The target is a cyclic nucleotide-binding domain-containing protein from Bacilli.

Target sequence: MRKIDIDNFHFKNFNVEELEKYMTTKQIPAKTTLLYEGDVADKIFLVEKGLLRLWNNDDGKDITFQFFFEGHFVSSFESLYTGEPSNFSIESLEDSNVKILDKRTFDKFINQYEEVREMFTQLMCHRFIDYTHFFLSRIKENPQDRYEELIAKQPEILKRVPQYYIATYLGITPVSLSRIRNKLNKVD

Starting minibinder sequence: MSDERERERERLLADLKTLRAFLALAIKFIREPGGKMSERERELYEHLAERFEEVEEAVERRFR

Computed backbone of the complex, before any changes:
């Protein structure tokens, strides 16, 4: 982060049109599951339009781990890499257009194009850092601190993501989220 | 110890296992070009390792 600009990572160093020749485009209605928890991941999705989430059900609790917007590559990467069943589902939260790349083609591009390898190296590092932050904040911070950080660092989530899913991301109920929002919107 | 605390522990250990697998994947992309790490690659590796250690310490502290 300090010497590497992970936050601005996109397709800057190679011709995306070459990669797109090997992808299929799909229109996905809102609330469509692209990967079920328990299945082995074998695809990578590129969000052209819309909004996806990575989530699971933990003893009846809906927990959202990440949101993905236009330009993001999405998969259950630990499942894709290990071949083990995914601990996560991937779901659209609005009508979305995605490009789909299968694992075999992905592995080919990583091995053939240094620019693609570098792009996905930075992507993996960015996703790992996001996971560690998510994990640490749930251990160390209270819900209001997490919400305030979300306002400061990821305002796009607040603009585009329905409140229910924001609550599952913060690890609180929708009622608790409403209370925090009302408290912070009060005039002193 | 309650069932709620044991469930939390199991969840955090599962999350830690997931993070460890993800770290291994990130390291694979750093190291698999072969040979000696560049200074940039080494700094990135050290940063990821520090973040993972921070998570390990946080989990350890929570369970004493």
């Amino acid at each position: 982060m300090r010497k590497i600009d992970i936050d601005n990572f996109h397709f800057k160093n190679f011709n995306v049109e070459e990669l797109e020749k090997y992808m299929t485009t799909k229109q996905i209605p809102a609330k469509t599951t692209l990967l079920y928890e328990g299945d082995v991941a074998d695809k990578i999705f590129l969000v052209e339009k819309g909004l996806l989430r990575l989530w699971n059900n933990d003893d009846g609790k809906d927990i959202t781990f990440q949101f993905f917007f236009e330009g993001h590559f999405v998969s259950s990467f630990e499942s894709l890499y290990t071949g083990e069943p995914s601990n996560f589902s991937i779901e659209s939260l609005e009508d979305s257009n995605v490009k789909i790349l299968d694992k075999r083609t992905f592995d080919k591009f990583i091995n053939q194009y240094e620019e693609v390898r570098e792009m996905f190296t930075q992507l993996m590092c960015h996703r790992f850092i996001d996971y560690t932050h998510f994990f640490l904040s749930r251990i160390k911070e209270n819900p209001q601190d997490r919400y305030e950080e979300l306002i400061a660092k990821q305002p796009e989530i607040l603009k585009r993501v329905p409140q229910y899913y924001i609550a599952t991301y913060l690890g609180i109920t929708p009622v608790s989220l409403s209370r925090i929002r009302n408290k912070l919107n009060k005039v002193d | 110890m309650s069932d709620e605390r044991e469930r939390e522990r199991e969840r955090l250990l599962a999350d830690l296992k997931t993070l460890r697998a993800f770290l291994a994947l990130a390291i694979k992309f750093i190291r698999e070009p072969g040979g000696k790490m560049s200074e940039r690659e080494r700094e990135l590796y050290e940063h990821l390792a520090e973040r993972f250690e921070e998570v390990e310490e946080a989990v350890e502290r929570r369970f004493r």

All structures and effects described here are computed predictions, judged at the binding interface, and none is measured.

The first design carries two swaps in the binder, R11N and R51N. Arg11, on the first helix, forms a salt bridge with the target's Asp58, while Arg51, on the second, rests against the target's Thr132. The design ranks lower than the starting sequence, which remains the current lead. No reliable binding mode emerges. Asparagine is shorter than arginine and uncharged, so either position may lose its hold.

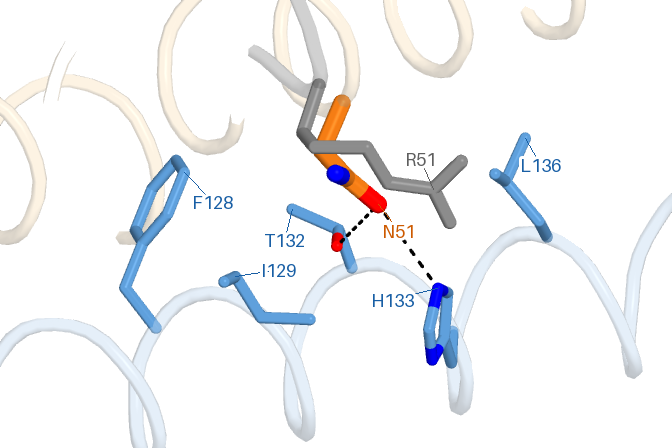
R51N beside target Phe128, Ile129, Thr132, His133 and Leu136, with the old side chain in gray, the new one in orange and target residues in blue. Here and below, any dashes link polar atoms that lie close in one sampled model; the text counts only contacts that most of the models share.

L48Q changes a second-helix leucine that nestles among the target's Cys125, Phe128 and Ile129. Predicted binding is much weaker, and the binder cannot be placed with confidence. A polar amide probably gives up its water in this greasy patch without finding hydrogen-bond partners in return.

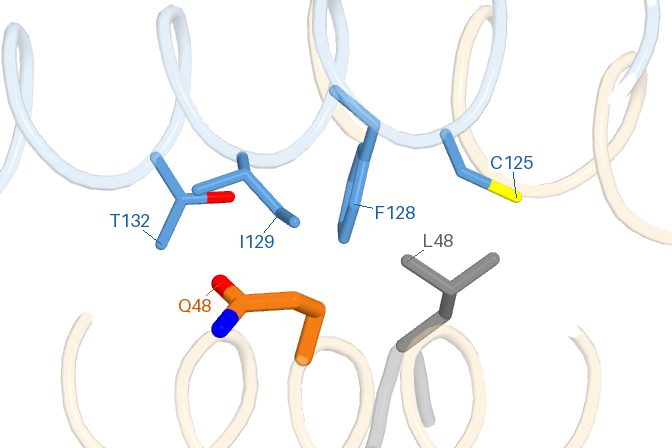
L48Q with target Cys125, Phe128, Ile129 and Thr132.

K28D reverses the charge of a first-helix residue lying against the target's Tyr81. The swap is predicted to stabilize the complex, and this design becomes the current lead. Asp28 still touches Tyr81 and adds a backbone hydrogen bond to the target's Arg117, although binder Arg7 loses its salt bridge to target Asp59. A negative charge may suit the neighborhood of Arg117 better than a positive one.

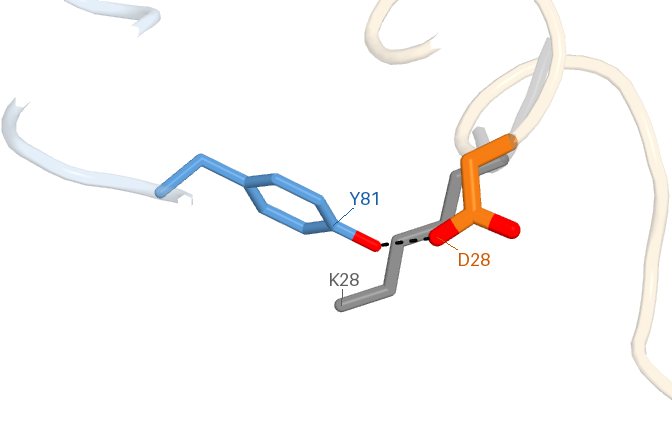
K28D with target Tyr81.

Next come R11Y and E43W. Binder Arg11 pairs with the target's Asp58, and Glu43, on the second helix, contacts the target's Met1. The design ranks far lower, with no dependable placement. Losing the salt bridge and accommodating bulky rings are both possible costs, and they cannot be separated here.

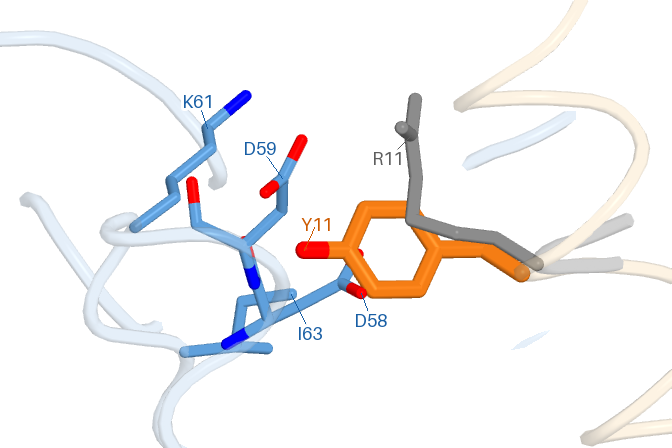
R11Y laid onto the earlier design's pose, with target Asp58, Asp59, Lys61 and Ile63.

L19K alters a first-helix leucine surrounded by the target's Phe128, Tyr131, Thr132 and Phe135. It is predicted to destabilize the complex severely, and the binder's position becomes uncertain. The likely problem is a charge pushed into a largely aromatic pocket that offers little to compensate it.

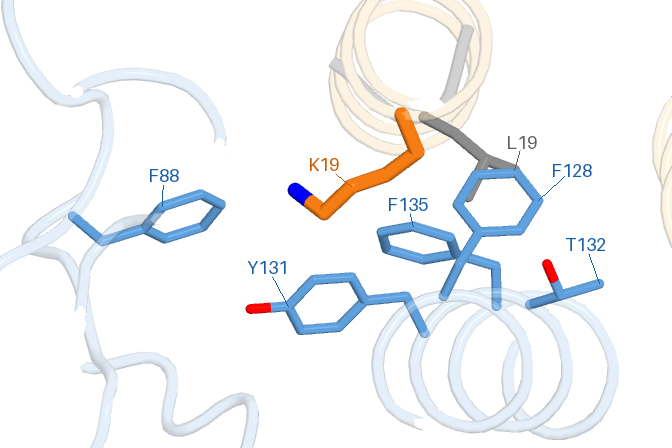
L19K with target Phe88, Phe128, Tyr131, Thr132 and Phe135.

Another design combines L16D and A58R. The binder's Leu16 only grazes target Phe135, and its Ala58 sits against target Ile139. Predicted binding is far weaker, without a trustworthy arrangement of the chains. Both swaps put charge beside nonpolar surface, and the arginine may also be repelled by the target's Lys140. Either could be responsible.

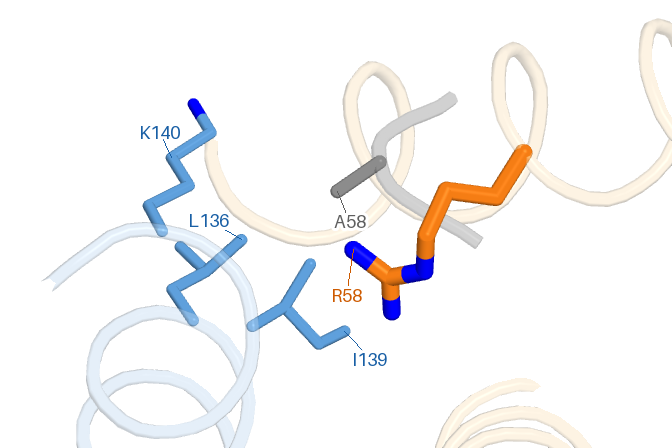
A58R laid onto the earlier design's pose, with target Leu136, Ile139 and Lys140.

F22G and E54H change both helices. Binder Phe22 lies against the target's Met124, Arg127, Phe128 and Tyr131, while Glu54 touches target Leu136 and forms a salt bridge with Lys140. The pair is expected to hurt badly, and the model settles on no clear complex. Glycine removes a well-surrounded ring and tends to loosen a helix, making it the natural suspect, though the histidine may contribute.

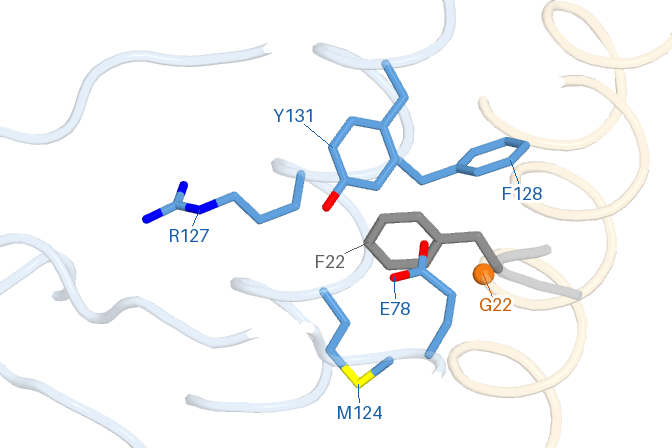
F22G with target Glu78, Met124, Arg127, Phe128 and Tyr131.

E50V replaces a second-helix glutamate that is salt-bridged to the target's Lys3. This design ranks worse. Val50 makes no consistent contact with the target, and binder Glu54 also lets go of Leu136 and Lys140. The lost charge pairing at position 50 plausibly accounts for some of the drop.

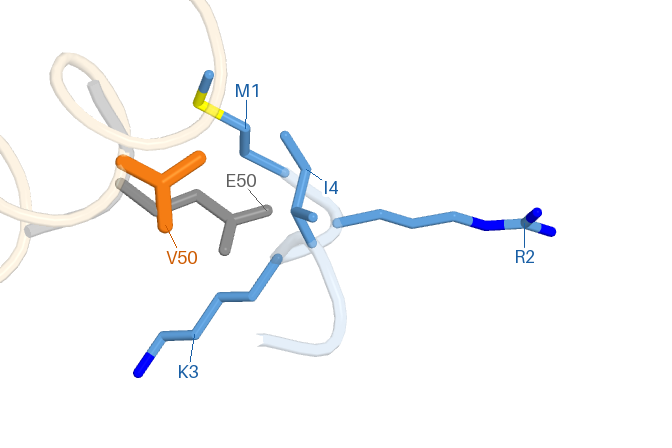
E50V with target Met1, Arg2, Lys3 and Ile4.

L12V shortens a first-helix side chain that reaches the target's Ile139. Predicted binding is weaker. Val12 touches the target's Phe135 instead, which suggests that being nonpolar is not enough here and that leucine's reach matters. Valine is also a poorer helix former.

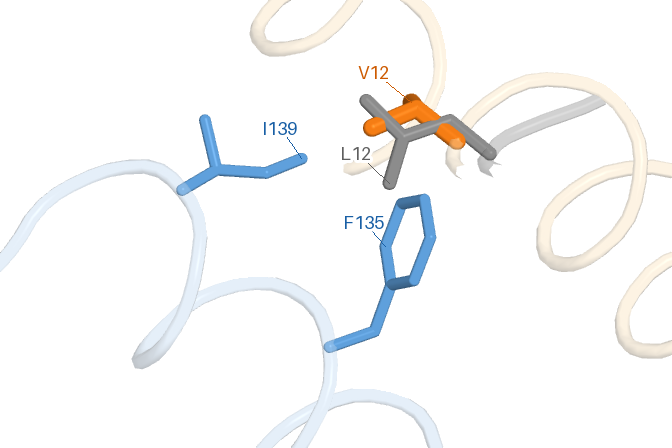
L12V with target Phe135 and Ile139.

R11M, made alone, exchanges the arginine that pairs with target Asp58 for a long, neutral side chain. The swap is expected to hurt. Met11 only brushes Asp58, and although binder Arg7 regains its salt bridge to target Asp59, that apparently does not compensate. Together with the earlier asparagine and tyrosine designs, this points to a preference for positive charge at position 11.

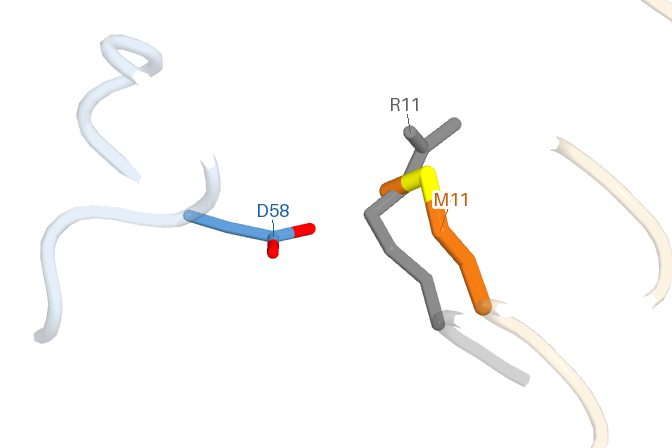
R11M with target Asp58.

E54A trims the binder glutamate that contacts the target's Leu136 and Lys140. The design ranks higher and becomes the current lead, now carrying K28D and E54A. Ala54 has only a faint contact with Leu136 and no salt bridge, while binder Arg7 pairs again with target Asp59. The contacts do not clearly explain the gain. Exposed salt bridges are often worth little, and alanine's liking for helices may count for more.

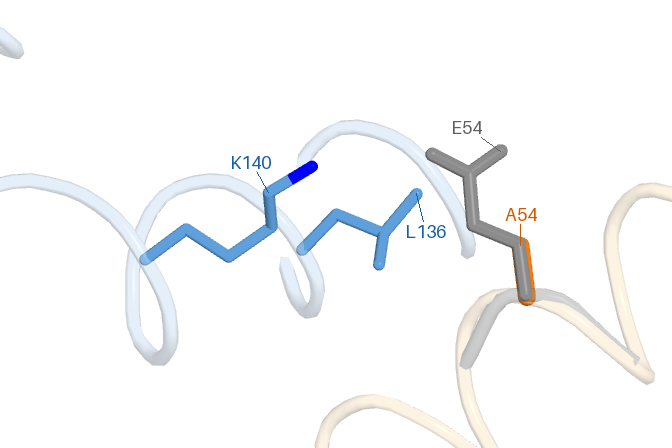
E54A with target Leu136 and Lys140.

D15G and V55N are tried together. On the binder's first helix, Asp15 rests on target Phe135; on its second, Val55 meets target Thr132 and Leu136. The design ranks much worse. Gly15 makes only glancing contact with Tyr131 and Phe135, while Asn55 touches Thr132, Phe135 and Leu136. Farther off, binder Thr18 loses a hydrogen bond to target Asn87, and binder Phe29 loses its links to target Phe106 and Thr121. Glycine may unsettle the first helix, but neither swap is isolated.

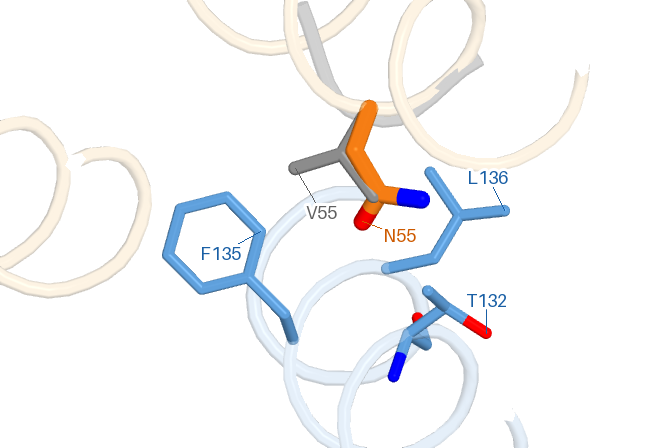
V55N with target Thr132, Phe135 and Leu136.

The following design pairs A26I with V55N. Binder Ala26, on the first helix, scarcely reaches the target's Met124, and Val55 again starts against Thr132 and Leu136. Predicted binding is much stronger, and both swaps join the current lead. Ile26 fits against the target's Met124, Cys125 and Phe128, and Asn55 hydrogen-bonds to the backbone of Thr132 and Leu136. Binder Phe29 takes over from Asp28 in bonding to target Arg117, and binder Ile30 now meets target Thr121. Filling a nonpolar gap and adding polar anchors could both help, so the credit stays shared. Since Asn55 is acceptable here, suspicion for the previous result falls more on Gly15.

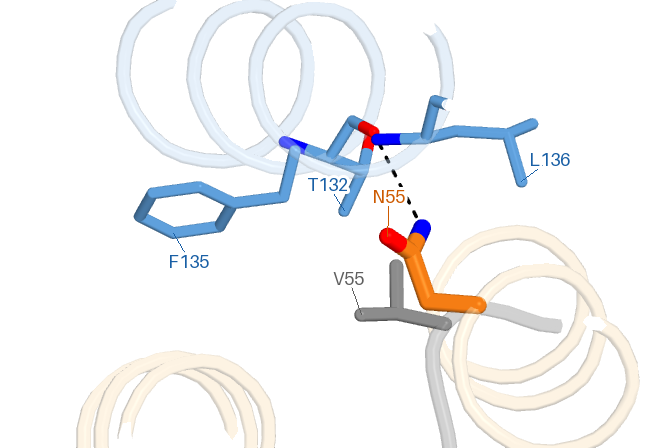
V55N, in the design that includes A26I, with target Thr132, Phe135 and Leu136.

L48F enlarges the binder leucine that now sits against the target's Phe128 and Ile129. The swap is predicted to destabilize the complex. Phe48 keeps those contacts and reaches Cys125, but binder Leu44 loses Cys125, binder Phe29 loses Met124, and binder Ile30 loses Thr121. The ring seems to win its room by disturbing the surrounding fit.

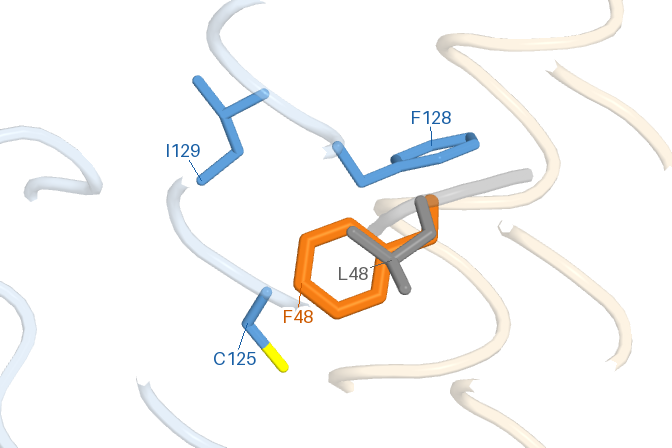
L48F with target Cys125, Phe128 and Ile129.

L19K returns, this time with R40K. Binder Leu19 occupies the pocket of target Phe128, Tyr131, Thr132 and Phe135, and binder Arg40 lightly touches target Ile4. The design ranks far lower. Lys19 loses Phe128, and Lys40 lies against target Phe9. The binder's Phe22 also parts from Tyr131, and its Asn55 drops the hydrogen bond to Leu136. Given its earlier result alone, L19K is probably the main cause.

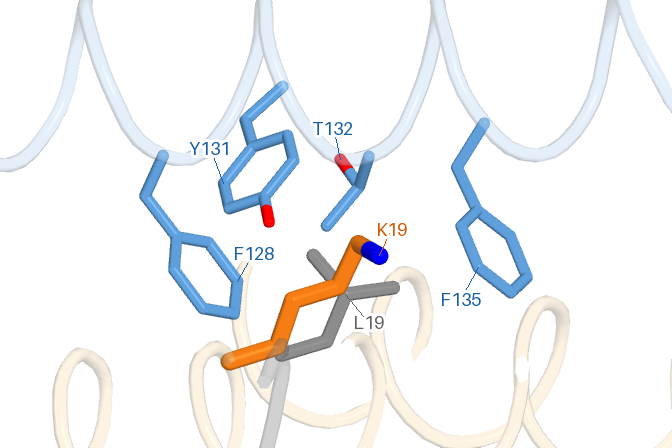
L19K with target Phe128, Tyr131, Thr132 and Phe135.

L48Y puts a hydroxyl-bearing ring in place of the binder leucine next to target Phe128 and Ile129. It is expected to hurt greatly, and no credible docking results. Tyrosine appears to combine the bulk of phenylalanine with the polarity problem of glutamine, leaving leucine the best fit tried here.

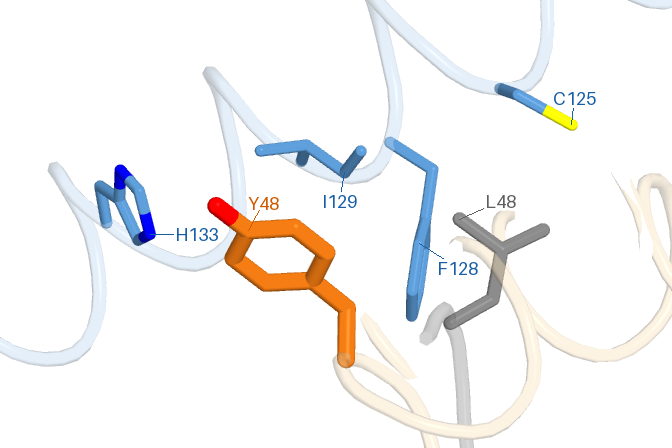
L48Y with target Cys125, Phe128, Ile129 and His133.

I30Y changes the first-helix isoleucine that contacts the target's Thr121. Predicted binding is weaker. Tyr30 keeps that contact, binder Arg7 regains its bridge to target Asp59, and binder Arg51 gains a hydrogen bond to target Thr132, so the contacts do not explain the decline.

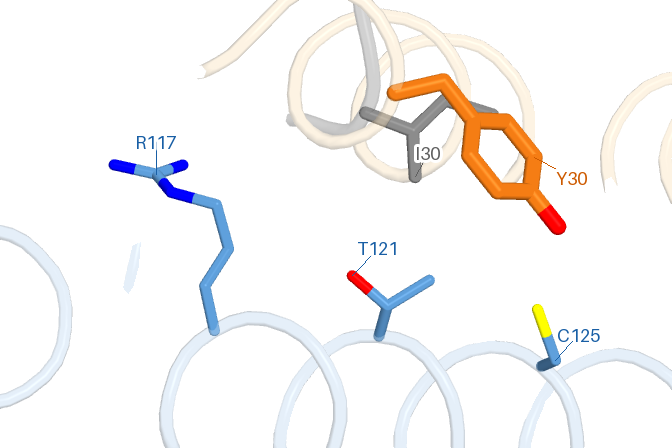
I30Y with target Arg117, Thr121 and Cys125.

The best design overall carries A26I, K28D, E54A and V55N. It ranks far higher than the start, and its interface is predicted with confidence.

Final sequence: MSDERERERERLLADLKTLRAFLALIIDFIREPGGKMSERERELYEHLAERFEANEEAVERRFR

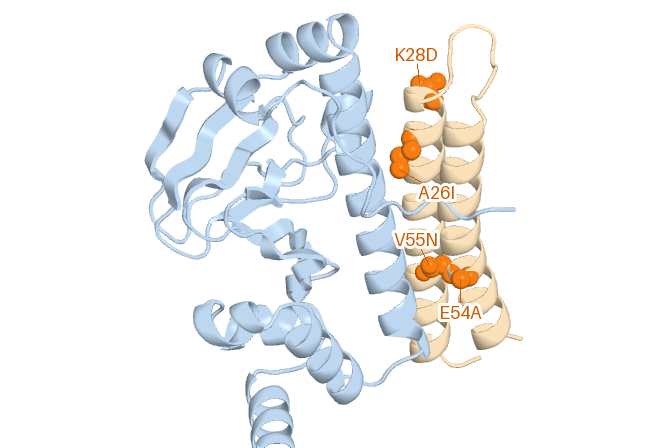
The final complex, with the target in pale blue, the binder in pale orange and the side chains that differ from the start as orange spheres.

The predictions favor a binder that covers the target's nonpolar helical face, from Met124 to Ile139, with closely fitted hydrophobic side chains. At the center are binder Leu19, Phe22, Ile26 and Leu48, all touching target Phe128. Binder Phe29 extends the interface toward target Tyr81, Phe120 and Thr121, with isoleucine preferred over tyrosine at position 30. At the other end, binder Leu12 and Ala58 meet target Ile139.

Around this core, the favored binder residues are Arg11 for target Asp58, Glu50 for target Lys3, Asp28 beside target Tyr81 and a small alanine at 54. Asn55 bonds to the target's backbone, though its predicted benefit appears only alongside Ile26.

The predictions argue against lysine at binder position 19, polar or aromatic residues at 48, a shorter side chain at 12 and loss of the charge at 11 or 50. Less directly, they also disfavor glycine at 15 or 22 and new charges at 16 or 58.